# Fitting a minibinder to a YdcH family protein

The surface this binder covers is the N-terminal tail of a YdcH family protein from Polaromonas, together with one face of the helix that follows. The binder, 94 residues long, pairs a strand with the tail and lays its sheet against the helix.

Target: MILNHSSPQRLLIQLKIEHADLNALADKAVHAPHIDELLIKRLKKRRLQLRDRISRLETSLMPIEPA

Starting binder: SLEDVAARIREVGESFGGTVRAKIYRIPADGGRLHPALKVEIKIRNPSEAEIRELMRVFNKLARELKREFRLKDAEPLFTLVGDDLEISIIVLQ

Predicted complex (target, then binder):
């Protein structure tokens, strides 16, 4: 149970950290001496889901300087 | 440095009997460049309601002080109850 309110900026950084952890796990799994294809598929799926969440949150937090 | 920030947070967390984990990540930031980010997690076992209030006060104050002292972009703590334990997650971006 979360006890305080977390800013969207903090959530974005947290999601990027989680994405970095998933990248490291996927790299490790691909280079393992014993390949676990189900693990790799799950990691790639979670990574894609996180990337989509990050992209949506970044869009909602766009700076005043639109393109 | 982020190592100095981590050391300061660790000292305070351990003074309350907390278990502290700290890790520096490189994450995409402004312009797609990789920037260092520090994640510090503190776990305090079975604190009382009064202890939770004091911990929240202390770590919110610490975060404001560190943000000022190290000119951090973000140091906002998140407080989560997991079972009977308090988990404090501080994410620092410089």
């Amino acid at each position: 149970m979360i006890l305080n309110h977390s800013s969207p900026q903090r959530l974005l950084i947290q999601l990027k950290i989680e994405h970095a952890d998933l990248n490291a796990l996927a790299d490790k799994a691909v280079h393992a001496p014993h390949i676990d294809e189900l693990l790799i598929k799950r990691l790639k799926k979670r990574r894609l889901q996180l990337r989509d969440r990050i992209s949506r949150l970044e869009t909602s937090l766009m700076p005043i300087e639109p393109a | 440095s982020l190592e100095d920030v981590a050391a300061r947070i660790r000292e305070v967390g351990e003074s309350f009997g907390g278990t502290v984990r700290a890790k520096i990540y490189r994450i995409p930031a402004d312009g797609g460049r990789l920037h260092p980010a520090l994640k510090v997690e503190i776990k305090i076992r079975n604190p009382s309601e009064a202890e939770i209030r004091e911990l929240m006060r202390v770590f919110n104050k610490l975060a404001r002080e560190l943000k000022r002292e190290f000119r951090l972009k973000d140091a906002e703590p998140l407080f989560t109850l997991v079972g009977d334990d308090l988990e404090i997650s501080i994410i620092v971006l410089q």

Every structure here is a model, and every gain, loss or tie in binding is computed rather than measured. Each design adds swaps to the working design, the best so far, and is compared with it.

## The helix face and the tail

Problem: Binder Ala29 grazes target Lys16, while binder Ile91 packs against target Arg10, Ile13, Gln14 and Ile17. Can A29F with I91S be regarded as beneficial for engaging the target?

Solution: Yes, the pair is predicted to be beneficial, and both swaps enter the working design. Phe29 reaches target Gln9, and Ser91 hydrogen-bonds to Arg10 and Gln14. Either change could be responsible.

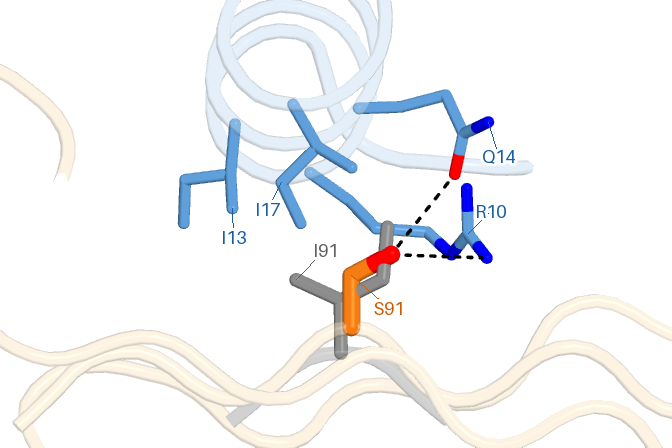
I91S beside target Arg10, Ile13, Gln14 and Ile17, with the old side chain gray, the new one orange and target residues blue. Dashes in these pictures mark polar contacts in a single prediction; the text counts only contacts that most of the models share.

Problem: Binder Lys39, on strand 2, rests on target Ile17. Is K39I an upgrade over the working design?

Solution: No, it's a predicted downgrade. Isoleucine still packs on Ile17, so the contacts offer little explanation. A long, positive side chain may better suit a spot near the target's acidic Asp21.

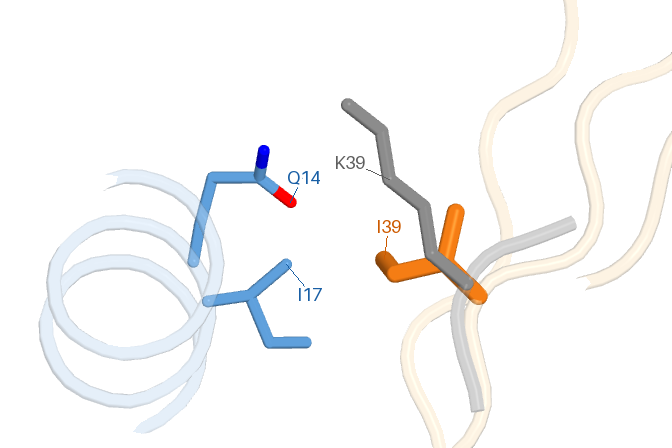
K39I with target Gln14 and Ile17.

Problem: Binder Ile27 packs on target Lys16 and Ile17. Binder Phe79 pairs its backbone with the tail and covers target Leu3 and Asn4. How do I27L and F79Q together affect affinity?

Solution: Predicted affinity decreases. Leu27 keeps the same partners, and Gln79 retains the backbone bonds but stops packing on Asn4. The tail may prefer an aromatic cover, though the leucine could also be at fault.

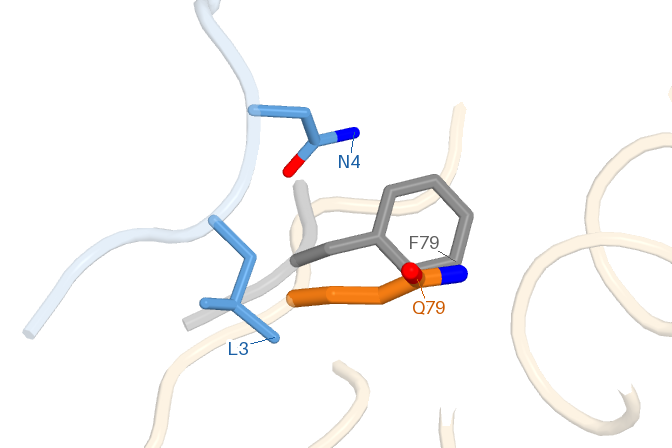
F79Q with target Leu3 and Asn4.

Problem: Binder Pro77, on strand 3, makes a backbone hydrogen bond to target Asn4. Does binding drop with P77V?

Solution: Yes, predicted binding drops sharply. Valine keeps that bond, but neighbouring Glu76 loses its hydrogen bonds to target Ser7 and Arg10. Proline's ring restricts the backbone and probably holds Glu76 in position.

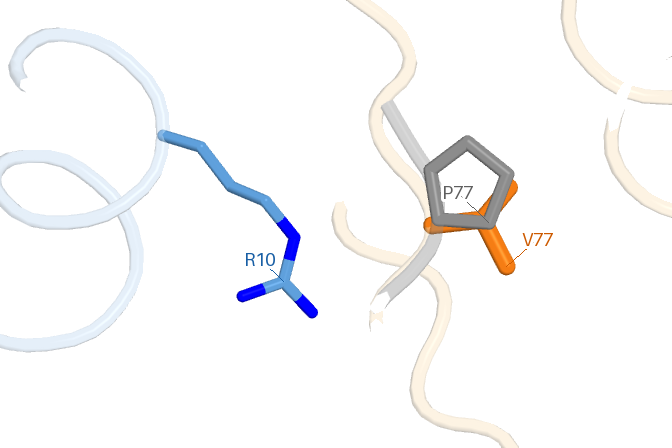
P77V with target Arg10.

Problem: Binder Ile52, in helix 2, brushes target Leu3, and binder Ile90 brushes target Arg10. With I52E and I90V, does the binder hold on any differently?

Solution: Yes, its predicted hold weakens. Neither new residue keeps a steady target contact, and binder Ser91 loses its bond to Gln14. A charge near Leu3 or looser packing within the binder could be the cause.

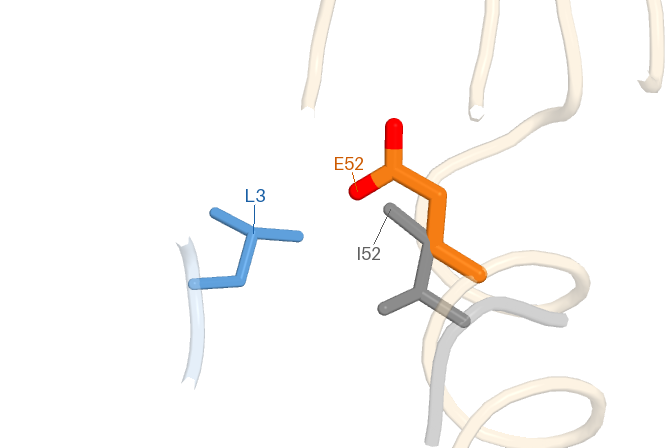
I52E with target Leu3.

## The sheet over the target's isoleucines

Problem: Binder Ile27 sits on target Lys16 and Ile17, and binder Leu78 lies against target Arg10. Would I27D with L78E benefit the interaction?

Solution: No, the prediction is strongly detrimental, and no reliable bound arrangement emerges. Acids might seem natural partners for lysine and arginine, but those residues also present hydrocarbon stems. Burying charges in place of hydrophobic packing is probably costly.

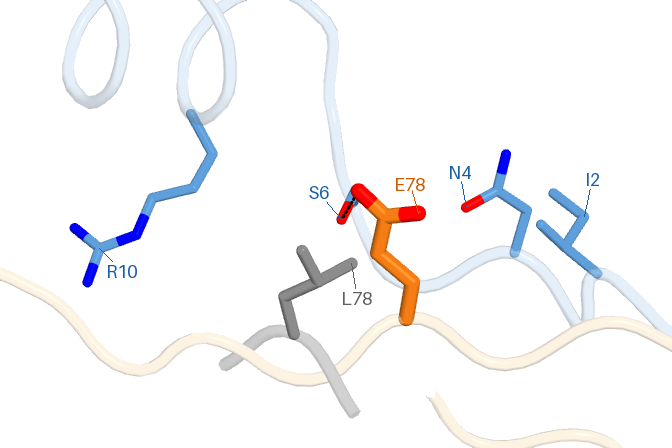
L78E with target Ile2, Asn4, Ser6 and Arg10.

Problem: Binder Tyr25 packs on target Ile17, Ala20 and Asp21, and hydrogen-bonds to Asp21. Binder Leu93 touches target Ile13. Are Y25V and L93M together an upgrade?

Solution: No, they're a large predicted downgrade. Met93 still meets Ile13, but Val25 reaches only Ile17. Losing tyrosine's broad ring and hydroxyl is a plausible cause, although the swaps are not separated.

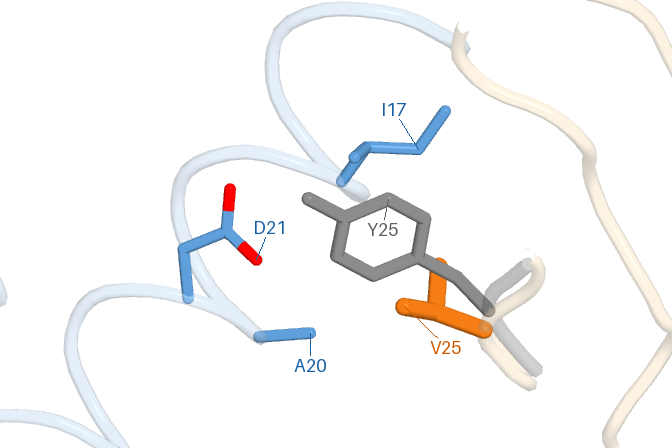
Y25V with target Ile17, Ala20 and Asp21.

Problem: Again binder Tyr25 spans target Ile17, Ala20 and Asp21, and binder Leu93 meets Ile13. What do Y25R and L93W do to affinity?

Solution: Predicted affinity falls steeply, and the complex cannot be modelled with confidence. Arginine could in principle pair with Asp21, but it may be a poor substitute for the ring, or tryptophan may crowd Ile13.

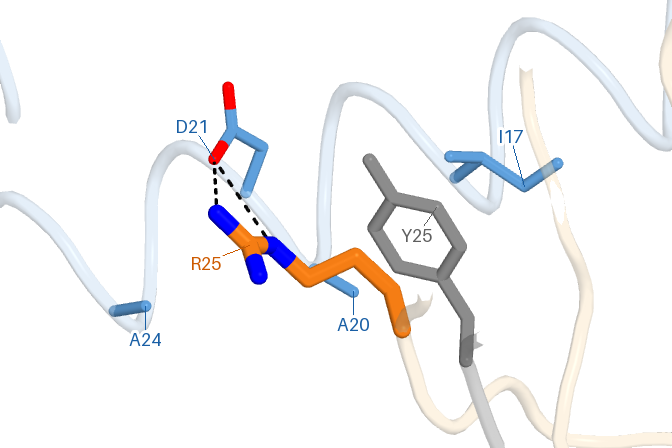
Y25R with target Ile17, Ala20, Asp21 and Ala24.

## Around the helix's first turns

Problem: Binder Asp74, on strand 3, lies against target Ile13. Does binding drop in the D74L variant?

Solution: No, predicted binding climbs, and Leu74 joins the working design. It packs on target Gln9 and Arg10, while binder Ile27 and Phe29 gain contact with Ile13. Replacing a charge with a hydrophobic side chain probably lets this patch close around Ile13.

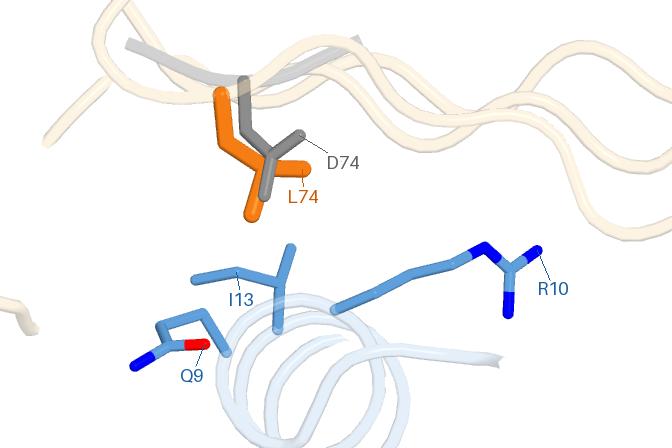
D74L with target Gln9, Arg10 and Ile13.

Problem: Binder Pro36 has no lasting target contact. Binder Ser91 hydrogen-bonds to target Arg10 and Gln14 and packs on Arg10. Do P36N and S91I change the binder's grip?

Solution: Yes, it is predicted to hold on better, and both swaps are kept. Asn36 stays clear of the target, while the restored Ile91 packs on Arg10, Ile13 and Gln14, and Leu74 now touches Ile13. Hydrophobic cover may be worth more here than serine's hydrogen bonds, though Asn36 could contribute indirectly.

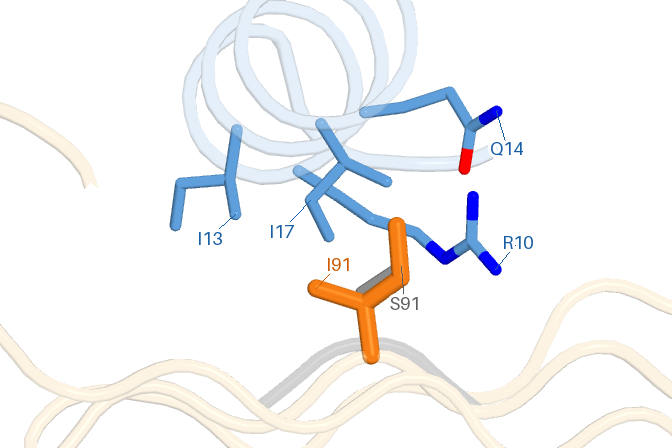
S91I with target Arg10, Ile13, Gln14 and Ile17.

Problem: Binder Leu55, in helix 2, makes no consistent contact with the target. Can L55A be considered beneficial?

Solution: No, it is predicted to be inconsequential, so Leu55 stays. Alanine makes no steady contact either, as expected for a position outside the interface.

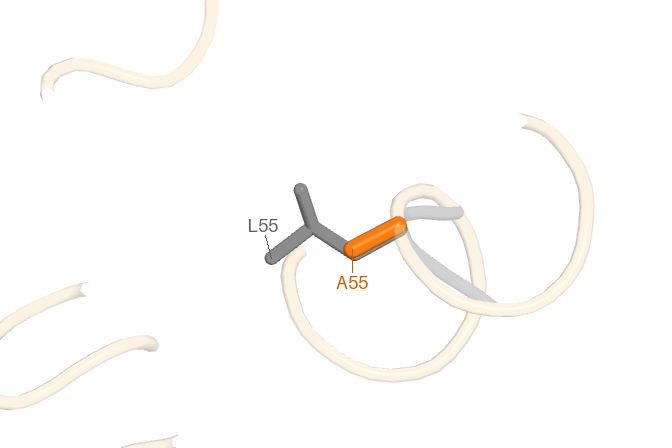
L55A, with no target residue near enough to draw.

## The tail-to-helix junction and the flanks

Problem: Binder Glu76 hydrogen-bonds to the side chain and backbone of target Ser7, bonds to Arg10 through its own backbone, and packs on both. Is E76D an upgrade?

Solution: No, it's a computed downgrade. Aspartate keeps the Arg10 contacts and one bond to Ser7, but loses the packing on Ser7 and the bond to its backbone. The charge is unchanged, so the shorter reach is the likely problem.

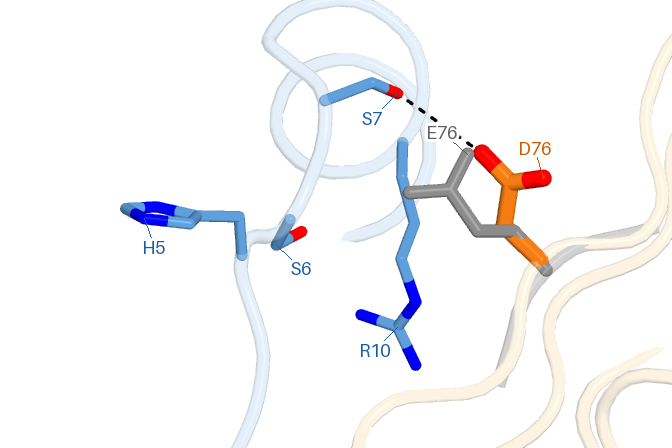
E76D with target His5, Ser6, Ser7 and Arg10.

Problem: Binder Glu76 bridges target Ser7 and Arg10, and binder Ile91 covers Arg10, Ile13 and Gln14. How does affinity respond to E76D combined with I91T?

Solution: Predicted affinity decreases. Thr91 hydrogen-bonds to Arg10 and Gln14 and packs on Arg10 and Ile13, while Asp76 again misses the Ser7 backbone. E76D already loses ground alone, so we can say only that threonine does not rescue it.

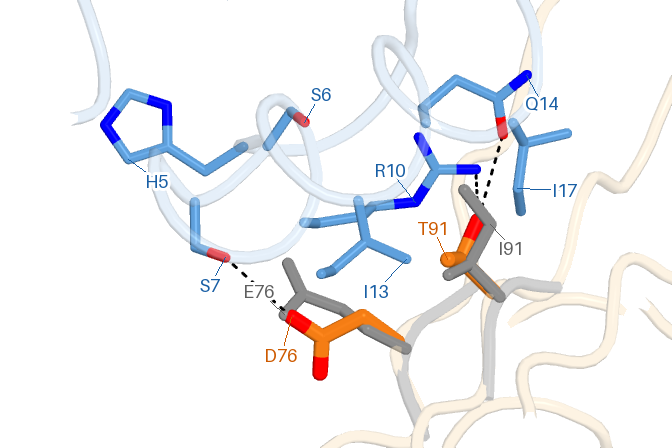
I91T and E76D with target Ser7, Arg10, Ile13 and Gln14.

Problem: Binder Phe29 now packs on target Leu12 and Ile13, and binder Asn36 has no steady partner on the target. Does binding drop with F29Y and N36P?

Solution: No, predicted binding holds steady, and the working design is unchanged. Tyr29 keeps Ile13 but loses Leu12, binder Leu74 slips off Ile13, and Pro36 makes no lasting contact. Unless the effects cancel, either ring serves at 29 and position 36 matters little.

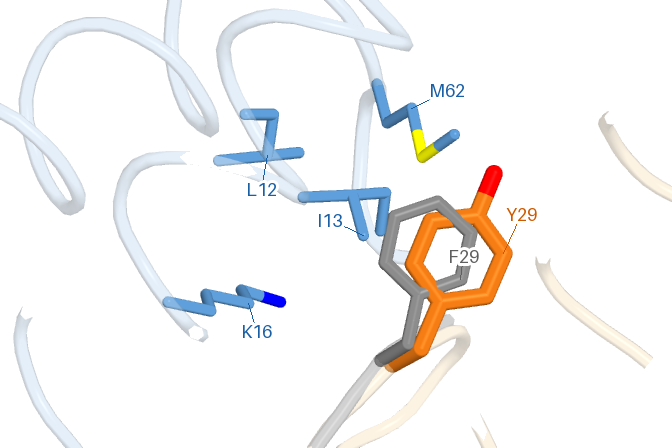
F29Y with target Leu12, Ile13, Lys16 and Met62.

Problem: Binder Glu76 engages target Ser7 and Arg10, and binder Ser89 hydrogen-bonds to Arg10. If we swap in E76W and S89Q, is the hold any different?

Solution: Not really; the prediction is much as before, and neither swap is kept. Trp76 packs along target His5, Ser6, Ser7 and Arg10 and bonds to the His5 backbone, while Gln89 preserves the Arg10 bonds. Broader packing may offset the lost hydrogen bonds to Ser7.

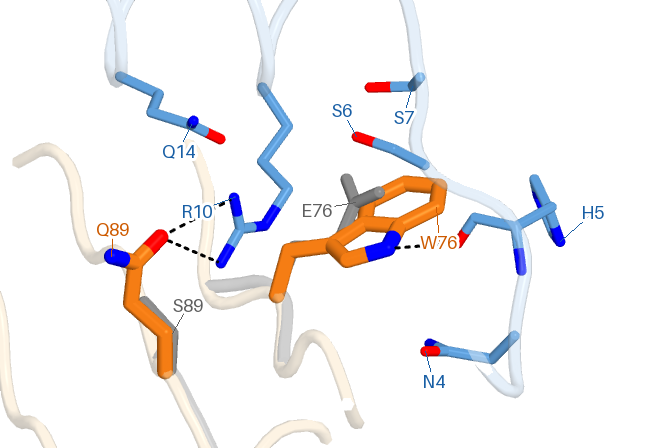
E76W and S89Q with target His5, Ser6, Ser7 and Arg10.

Problem: Binder Lys39 lies on target Ile17, and binder Leu86 only skims target Leu3. Are K39R and L86V beneficial together?

Solution: No, their predicted effect is negligible, so both are left out. Arg39 keeps Ile17 and adds a salt bridge to target Asp21, while Val86 has no steady contact. An exposed salt bridge competes with water, which may explain why it brings no net gain.

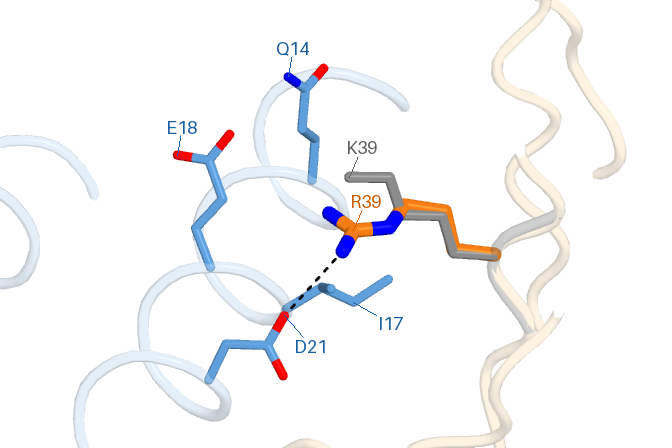
K39R with target Gln14, Ile17, Glu18 and Asp21.

Problem: Binder Lys39 packs on target Ile17, and binder Glu76 nestles against target Ser7 and Arg10. Is K39I with E76R an upgrade?

Solution: No, it's a severe predicted downgrade, with no trustworthy placement of the binder. K39I is unfavorable alone, and Arg76 probably adds repulsion from target Arg10.

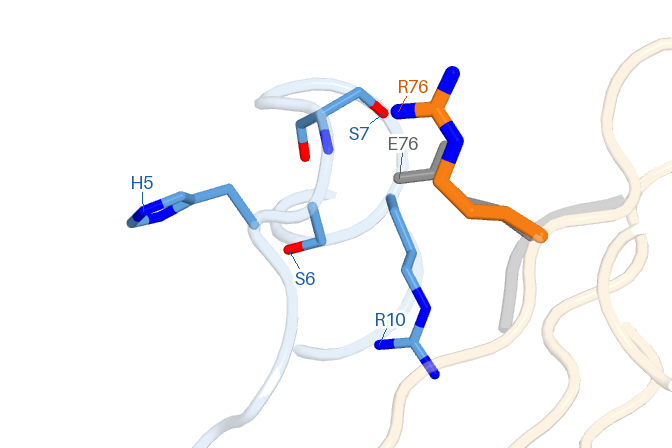
E76R, overlaid on the earlier design's pose, with target His5, Ser6, Ser7 and Arg10.

## What this target wants

The best design overall carries A29F, P36N and D74L, with position 91 back at its original isoleucine. It is predicted to bind far better than the starting binder, with a confidently modelled interface.

Final binder: SLEDVAARIREVGESFGGTVRAKIYRIPFDGGRLHNALKVEIKIRNPSEAEIRELMRVFNKLARELKREFRLKLAEPLFTLVGDDLEISIIVLQ

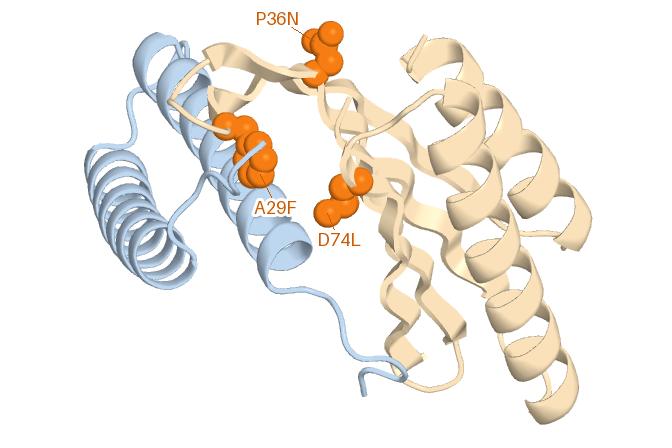
The final complex, with the target pale blue, the binder pale orange and side chains that differ from the start as orange spheres.

The predictions favor a hydrophobic cover for target Ile13, supplied by binder Ile27, Phe29, Leu74, Ile91 and Leu93. Leucine in place of aspartate at 74 is the one gain traced to a single swap. Farther along the helix, they favor keeping Tyr25 across target Ile17, Ala20 and Asp21, and a long, positive side chain at 39. Binder Lys23 adds a modelled salt bridge to Asp21.

At the tail, binder Phe79 and Leu81 pair backbones with target Leu3 and Met1, while binder Leu78 covers Ile2 and Arg10. The models favor proline at 77 and, at 76, enough reach to engage target Ser7, where glutamate serves and tryptophan is tolerated alongside Gln89.

They disfavor Ile39, Asp76 and Val77, each tested alone. With less certainty, since these swaps come in pairs, they also discourage acids at 27, 52 and 78, glutamine at 79, arginine at 76 and giving up Tyr25.